# Substitutions in a minibinder against a putative pyridoxamine 5'-phosphate oxidase domain

The target was a pyridoxamine 5'-phosphate oxidase putative domain-containing protein from unclassified Oscillospiraceae.

Target sequence: MAFSISPEAAQAIRDKESVKIVATIGKEGIPHAAVKDSLKVLDDGTLAFYELLETSQTQKNLVYSIWFNKYVSVTVVTKDGRSYQLKGIPRRAVVAGRRFLKAYEEVQRTLGPDADLSAIWLIRPELEREGTYRVRREEEEALHPYELHVDRIAKEEYR

Starting binder sequence: SEEEKEFEKTYEKMLEPQRILREANKKLGLDPDNPKLKKTVEETKEKFEELGPKKPIEVKDLNE

Backbone model:
């Protein structure tokens, strides 16, 4: 069964005002989170972003994730506060060919002639989570509607 | 730890071929029929593939 990201998450990714963060781990197990402004959704649903730096810890962690079959997480937060989390395994980097050349030209056009492109990273999303607090709070209330939820009882006692 | 040491060694080995491939591809964008650059791309791609089945980066989009 093929997973597909929601239209809402895809639109959030295409919104240039969204903050787009890729979270990875490497062999040390220490989380690394970096903003990847170029994050986009390809026509087939694959996530792509432009890695500009050869020394990027994100890039090394993505290679580690391919090697050791680890998940990465992508968080998108819109200007109006909506939040989506996507998880998947990186599939490959594109470091040559026509797609790479087009991306390199785009980087040069937008960031100037001294800007470089190290790779285009491709991630196959496999899981999507709604992260917006109000939505998550409403879902929690719907699953636990009765008054005996410990959290609600405690709050009422010291109003 | 042995697999993590091999990862580090392989990652370090891929950096130069990756760099050569990127630079040759950029130059081919300006001079698409240059036979030396085409040869460089193919030879570097072969070195990249020689890293084995867990190679860190693939270049499957060369002809797209």
């Amino acid at each position: 069964m093929a997973f597909s990201i929601s239209p809402e998450a895809a639109q959030a990714i295409r919104d240039k005002e969204s903050v787009k963060i890729v979270a990875t781990i490497g062999k040390e197990g220490i989380p690394h989170a970096a903003v990847k402004d170029s994050l986009k959704v390809l026509d087939d649903g694959t996530l792509a972003f432009y890695e500009l730096l050869e020394t990027s810890q994100t890039q090394k962690n993505l290679v580690y994730s391919i090697w050791f079959n680890k998940y990465v997480s992508v968080t998108v937060v819109t200007k109006d506060g909506r939040s989506y989390q996507l998880k998947g395994i990186p599939r490959r980097a594109v470091v040559a060919g026509r797609r790479f050349l087009k991306a390199y030209e785009e980087v040069q056009r937008t960031l100037g002639p001294d800007a470089d492109l190290s790779a285009i990273w491709l991630i196959r999303p496999e899981l999507e989570r709604e992260g917006t607090y109000r939505v998550r709070r409403e879902e929690e209330e719907a699953l636990h509607p009765y008054e005996l939820h410990v959290d609600r009882i405690a709050k009422e006692e010291y109003r | 730890s042995e697999e993590e040491k091999e990862f580090e060694k392989t990652y370090e080995k891929m950096l130069e071929p990756q760099r050569i491939l990127r630079e040759a591809n950029k130059k081919l964008g300006l001079d698409p029929d240059n036979p030396k650059l085409k040869k460089t791309v193919e030879e570097t791609k072969e070195k990249f593939e020689e890293l084995g089945p867990k190679k860190p980066i693939e270049v499957k989009d060369l002809n797209e």

All structures and binding outcomes were computed, and none was measured.

## The binder's first helix and its target neighbours

In trial 1, N25T/N63L was predicted to bind more tightly than the starting design. Binder N25, in the first helix, had lain against target A96 and G97 and hydrogen-bonded to the G97 backbone. Threonine gave up that bond but also reached target F100 and L101, suggesting that its methyl group suited this nonpolar patch. Binder loop residue 63 had no lasting contact in either form, although its contribution could not be excluded. Both substitutions were carried into the baseline, the best design so far.

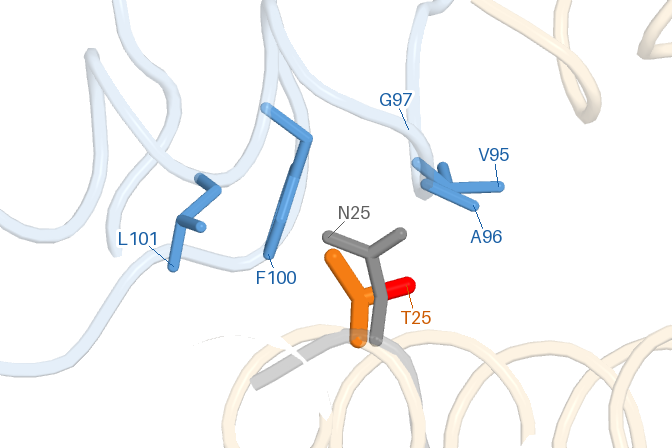
N25T beside target A96, G97, F100 and L101, with the old side chain in gray, the new one in orange and target residues in blue. In every panel, a dashed line is a polar contact in that particular model; the description keeps to bonds found in a majority of the models.

With Q18E/K55Q in place in trial 2, predicted binding rose sharply. Binder helix residue 18 lost a faint contact with target V95, while loop residue 55 exchanged a glancing contact with target W67 for one with R92. Nearby, binder E58 gained a backbone hydrogen bond with target A93. Closer pairing of the loop with that target strand may have helped, but these small changes did not readily explain so large a gain. Both substitutions joined the baseline.

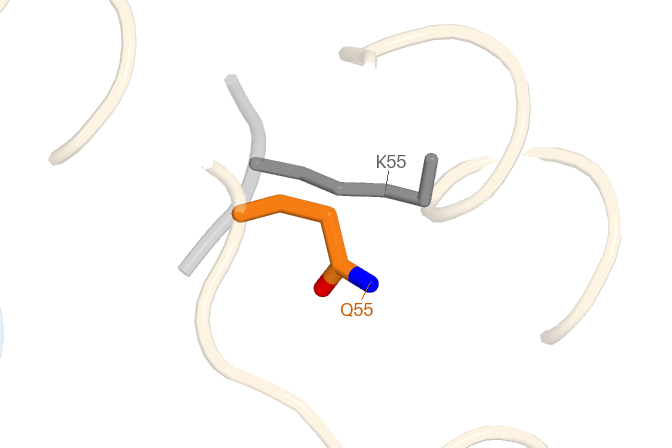
K55Q, with no target residue close enough to be drawn.

Trial 3 set F7M/T25L against the baseline, and the prediction strongly favored the baseline. Binder F7 had spanned target K60, V63, Y64, W67 and F68, whereas methionine retained only the last two. Leucine at binder position 25 lost target F100 and merely grazed V95 and A96. The binder shifted, and its E8 lost salt bridges to target K27 and K60. Either removing the broad aromatic ring or enlarging residue 25 could have unseated the helix.

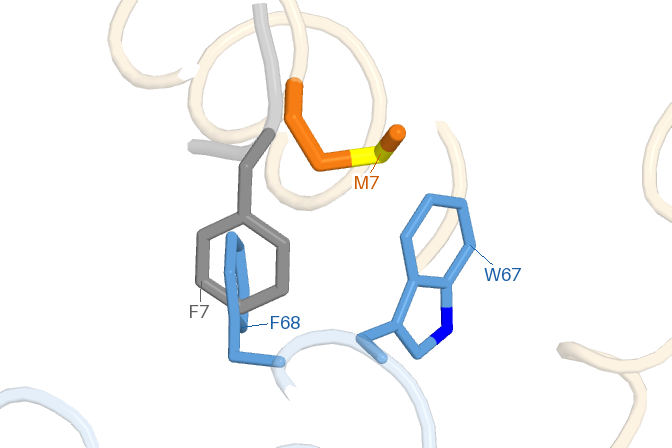
F7M near target W67 and F68, with the old binder laid onto the new pose.

## The binder loop and the target strand

The predicted outcome of I57F/L62P in trial 4 was a large loss of binding. In the binder loop, I57 had rested on target V95, and phenylalanine reached A93 as well. Binder L62, however, had contacted target A96 and formed a backbone hydrogen bond with G97, and proline did neither. Proline lacks an amide hydrogen and restricts the backbone, which could account for that lost attachment.

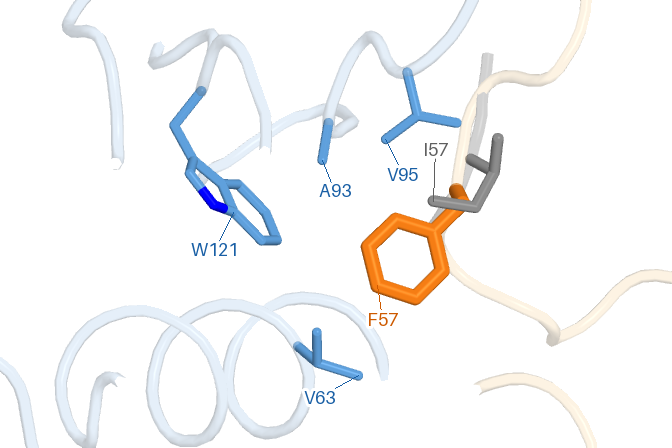
I57F among target V63, A93, V95 and W121.

In trial 5, our calculations indicated that E2K/I57F strongly disfavored complex formation. Binder residue 2, at the start of the helix, stayed clear of the target. F57 again contacted target A93 and V95 and added a hydrogen bond involving the backbone to target R92. Yet binder L62 lost its bond to target G97, and binder L21 left V95, so the larger ring may have displaced its neighbours.

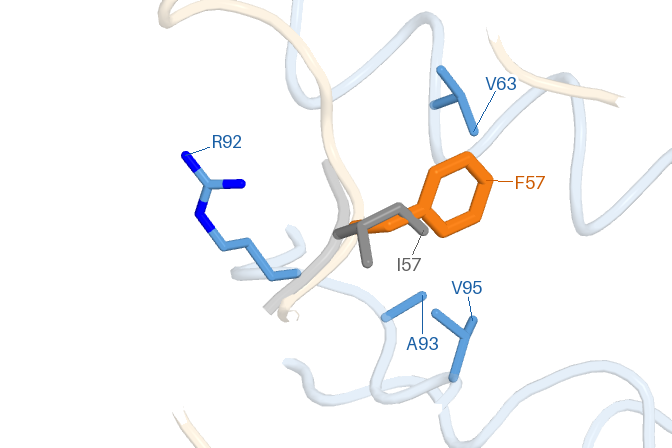
I57F near target V63, R92, A93 and V95.

For trial 6, our model estimated that E4L/I57F diminished binding. Leucine at binder helix position 4 kept the glutamate's contact with target F68 and added K27, while F57 touched only V95, as isoleucine had. Binder F7, E8 and Y11 all lost contact with target K60, which may have outweighed the added nonpolar surface.

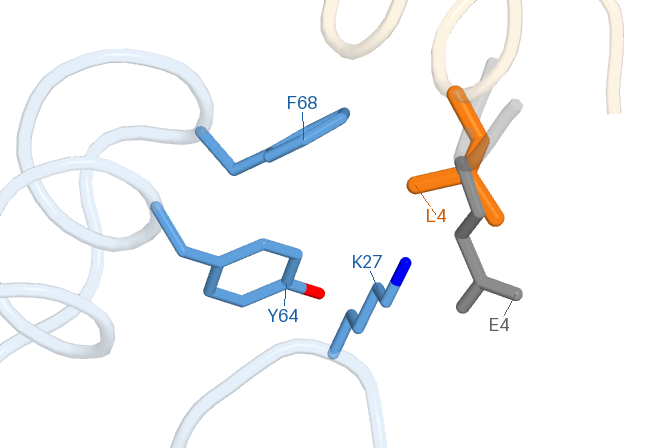
E4L beside target K27, Y64 and F68.

The trial 7 variant, K54R/E64D, was predicted to bind more loosely than the baseline. Arginine at binder loop position 54 preserved the lysine's contact with target W67 and added a hydrogen bond to its backbone. At the binder's terminus, residue 64 remained peripheral, brushing target G97 and R99 as well as R98. Binder D61 gained a salt bridge with target R92, but E58 lost its backbone bond to A93. The new polar contacts apparently did not compensate for the weaker strand pairing.

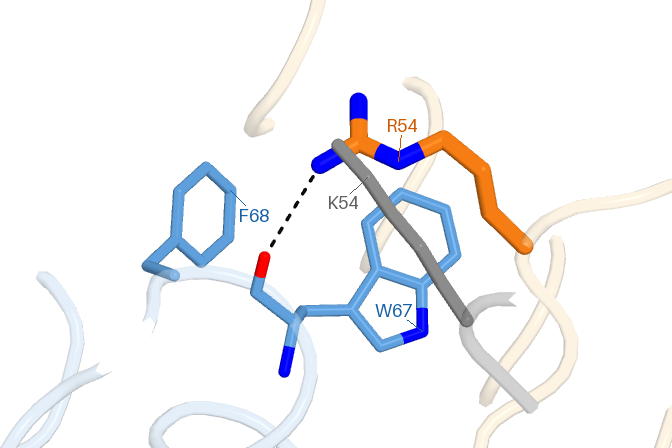
K54R beside target W67 and F68.

With Q55L/P56H in place in trial 8, predicted binding fell steeply. Binder P56 had lain against target V63 and made a backbone hydrogen bond with A93. Histidine lost both and only skimmed the surrounding surface, while binder residue 55 moved from target R92 toward I66 and W67. The rigid proline may have held the loop in a shape suited to the strand, although its replacement was not tested alone.

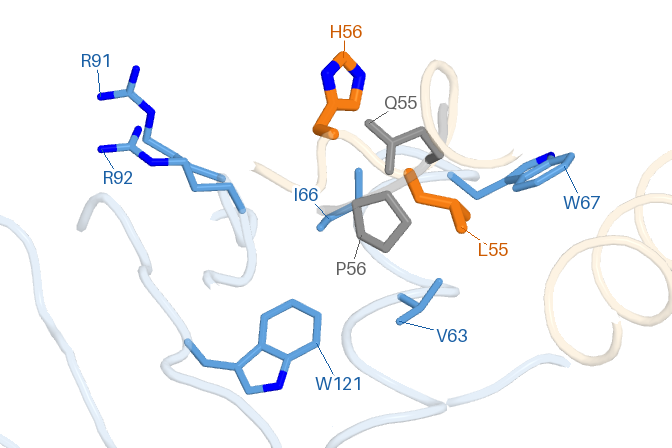
P56H and Q55L near target V63, I66, W67, R92 and W121.

## Helix contacts around target F100, K60 and F68

Trial 9 compared T25Y/Q55H with the baseline, which held a large predicted advantage. Tyrosine at binder position 25 contacted target A96 and G97 but, like leucine earlier, missed the F100 contact made by threonine. Binder H55 grazed target W67 instead of R92, and binder R22 lost its hydrogen bond to the target S118 backbone. The pattern suggested that position 25 had little room for a large side chain.

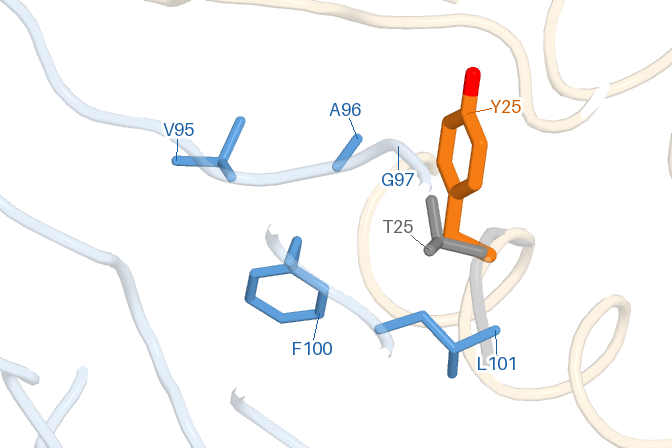
T25Y beside target V95, A96, G97, F100 and L101.

The computed outcome of Y11Q/L62P in trial 10 was a large loss of binding. Binder Y11, in the helix, had covered target K60 and V63, but glutamine made no lasting contact, and binder F7 and E8 also lost K60. P62 again detached from target A96 and G97. Both helix and loop had thus lost support, which new contacts between the binder's last residues and target R98 and R99 apparently could not replace.

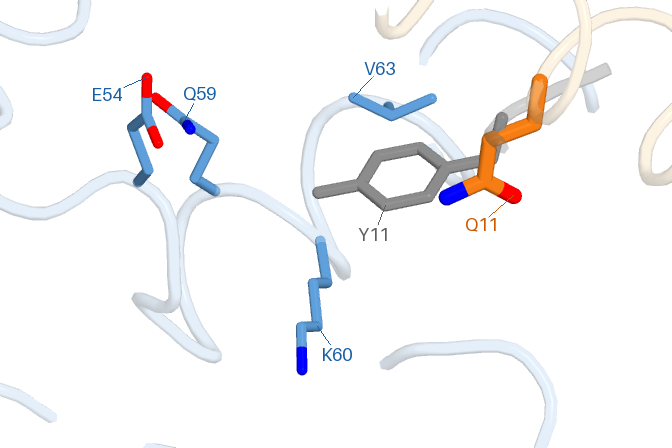
Y11Q near target E54, Q59, K60 and V63.

In trial 11, our calculations indicated that L21Y/I57F strongly disfavored the complex. Tyrosine at binder helix position 21 kept the leucine's contacts with target V95 and A96, and F57 added A93. However, binder T25 lost target F100, and binder L62 lost its bond to G97. Two larger rings around V95 may have crowded the site. I57F had now accompanied a predicted loss with every partner, which implicated it without isolating it.

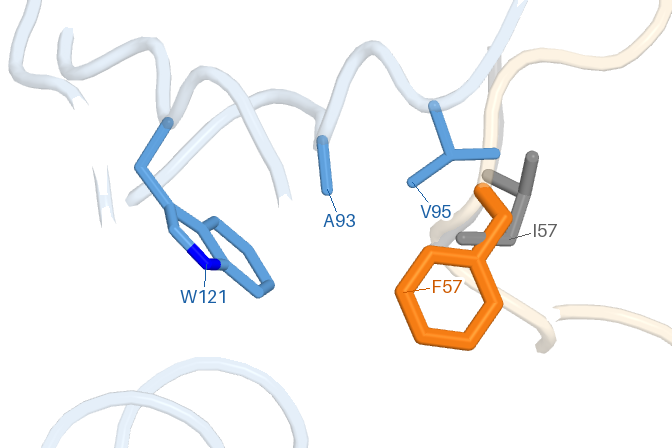
I57F beside target A93, V95 and W121.

For trial 12, our model estimated that E4K/E64D left binding essentially unchanged, and the baseline was retained. Binder residue 4 exchanged its contact with target F68 for K27, including a hydrogen bond to that backbone, and binder D64 formed a backbone bond with target R98. Both positions appeared tolerant. Because E64D was shared with trial 7, K54R became the likelier cause of that earlier loss, unless E4K had compensated here.

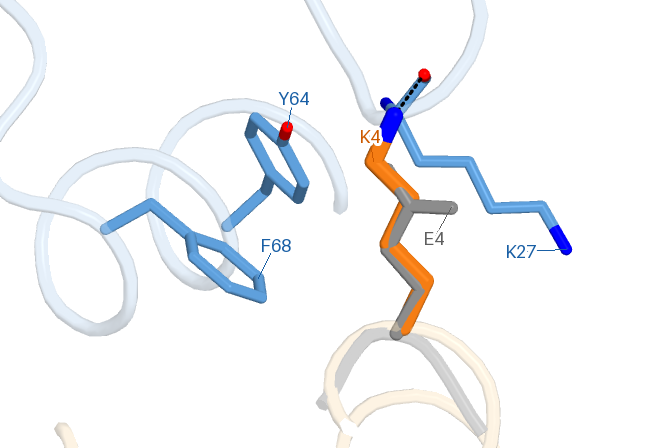
E4K near target K27, Y64 and F68.

## The helix along target E54, S118 and W67

The trial 13 variant, E3W/R22F, was predicted to bind far more loosely than the baseline, and it could not be placed reliably on the target. In the baseline helix, E3 had touched target F68. Binder R22 had formed a salt bridge with target E54, lain against F100 and S118, and hydrogen-bonded to the S118 backbone. Phenylalanine could supply neither the charge nor the hydrogen bond, a plausible explanation, although the bulky tryptophan may also have contributed.

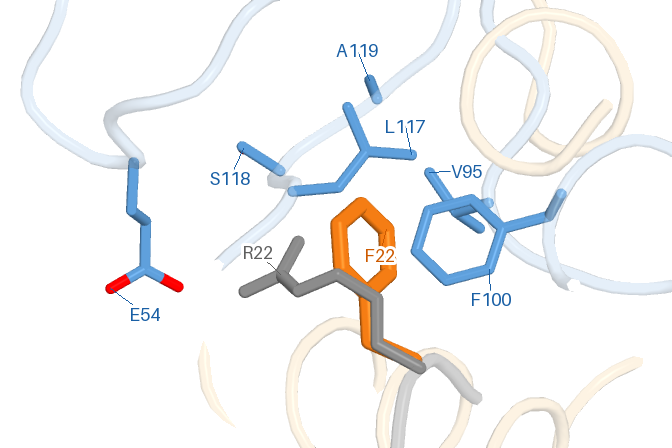
R22F near target E54, F100 and S118, with the variant laid onto the earlier design's pose.

With E3P/F7Y in place in trial 14, predicted binding stayed about level, so the baseline stood. Proline at binder position 3 only brushed target W67 and F68, and prolines are often tolerated in a helix's first turn. Binder Y7 kept target V63, Y64, W67 and F68, although both it and binder E8 lost K60. Set beside the methionine variant, this suggested that an aromatic ring was the useful feature at position 7.

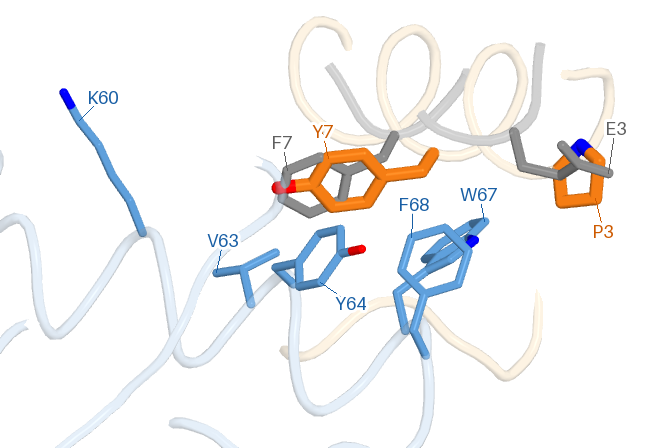
F7Y and E3P beside target K60, V63, Y64, W67 and F68.

Trial 15 set E8K/R22L against the baseline, and the prediction strongly favored the baseline. The variant's position on the target was too uncertain to assign contacts. Binder E8 had formed salt bridges with target K27 and K60, so lysine would bring a like charge toward both. Leucine at binder position 22, like phenylalanine, could not reproduce the arginine's polar bonds. Either change could have been responsible.

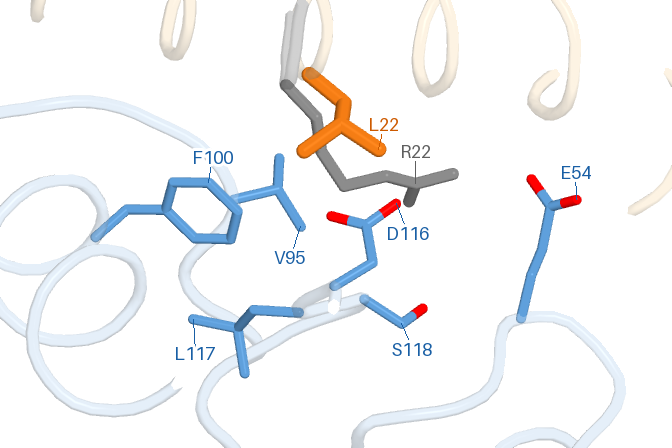
R22L near target E54, F100, D116 and S118, with the variant laid onto the earlier design's pose.

The predicted outcome of T25Y/Q55K in trial 16 was a large loss of binding. Binder Y25 again contacted target A96 and G97 without F100, and the restored K55 grazed target W67 instead of R92. The binder shifted, and its P56 lost the backbone bond to target A93. This again fitted a size limit at position 25, but reversing part of trial 2 may have mattered too.

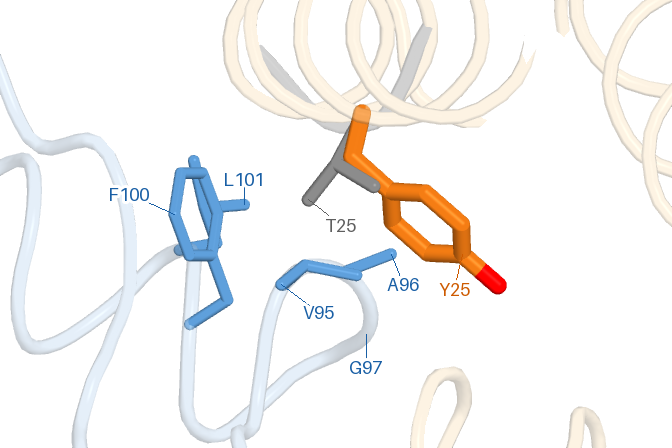
T25Y near target V95, A96, G97, F100 and L101.

## Contacts with target E54, R92 and W67

In trial 17, our calculations indicated that R19H/E58D strongly disfavored complex formation. Histidine at binder helix position 19 replaced the arginine's salt bridge to target E54 with a hydrogen bond. In the binder loop, the shorter D58 gained a salt bridge with target R92 but lost the backbone bond to A93, and L62 lost its bond to target G97. The new ion pair seemed a poor exchange for the old one and the backbone pairing.

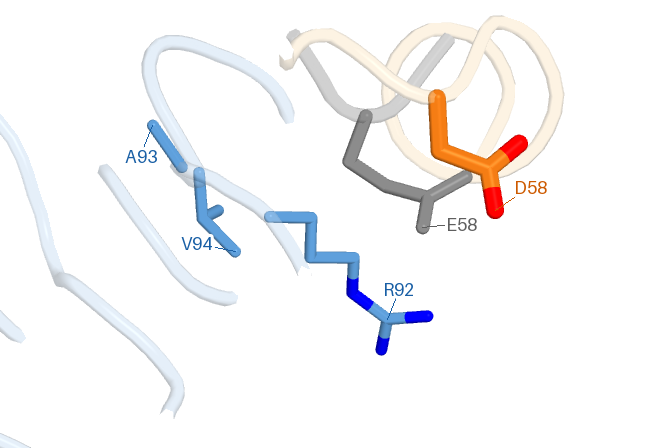
E58D beside target R92, A93 and V94.

For trial 18, our model estimated that E8D/E58I greatly diminished binding. Binder D8 kept the salt bridge to target K27 but not to K60, perhaps because it was too short to reach both. Binder I58 lost target R92 and the A93 backbone bond, making only slight contact along the strand. As with aspartate, replacing E58 coincided with loss of that pairing.

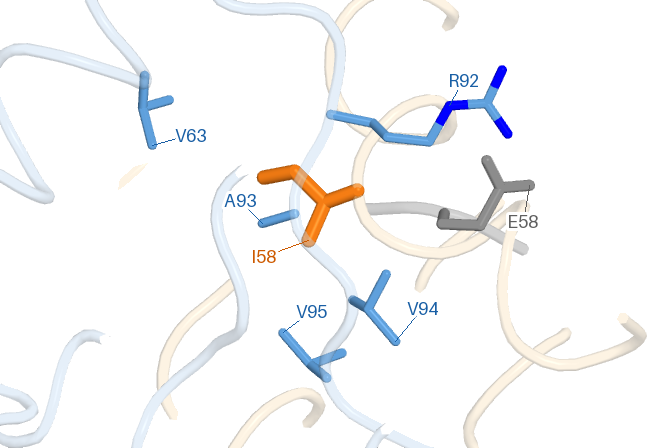
E58I near target V63, R92, A93, V94 and V95.

The trial 19 variant, R19I/K54M, was predicted to bind far more loosely than the baseline. Isoleucine at binder position 19 lost the salt bridge and scarcely reached target E54, whereas binder M54 preserved the contact with target W67. Binder T25 also lost target F100, and L62 its bond to G97. Both replacements of R19 had removed the charge facing E54, a plausible contributor to both losses.

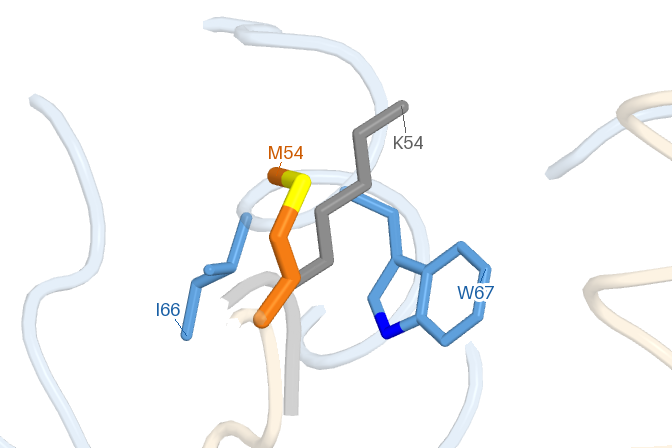
K54M beside target I66 and W67.

## The interface as a whole

The best design was the trial 2 variant, carrying Q18E/N25T/K55Q/N63L. It was predicted to bind far better than the starting design, and its interface was modelled with confidence.

Final binder sequence: SEEEKEFEKTYEKMLEPERILREATKKLGLDPDNPKLKKTVEETKEKFEELGPKQPIEVKDLLE

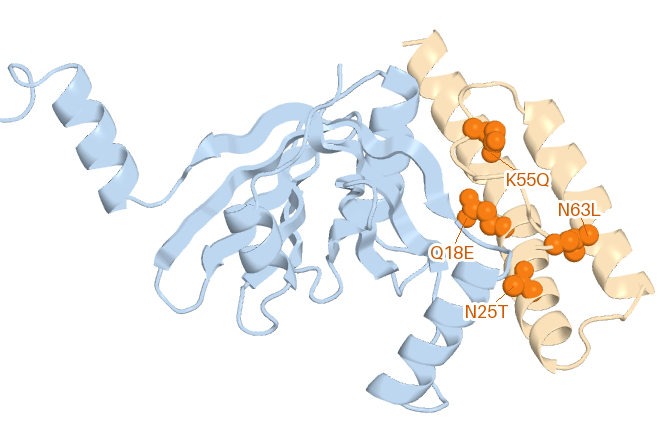
The final complex, with the target in pale blue, the binder in pale orange and side chains that differ from the start as orange spheres.

Because substitutions came in pairs, the preferences of single positions remained inferences. On the binder helix, the predictions favored an aromatic residue at position 7 against target V63, Y64, W67 and F68, supported by Y11 and by a glutamate at 8 reaching target K27 and K60. They favored arginines at binder positions 19 and 22 facing target E54, leucine at 21 against V95 and A96, and a compact threonine at 25 beside A96 and F100. Binder positions 3, 4 and 64 tolerated some change.

In the binder loop, the predictions favored K54 against target W67, glutamine at 55, isoleucine at 57 against V95, and backbone pairing of P56 and E58 with target A93 and of L62 with G97. They argued against bulky residues at binder positions 25 and 57, proline at 62, removal of the charges at 8, 19 and 22, and new side-chain contacts gained at the expense of the loop's backbone hydrogen bonds.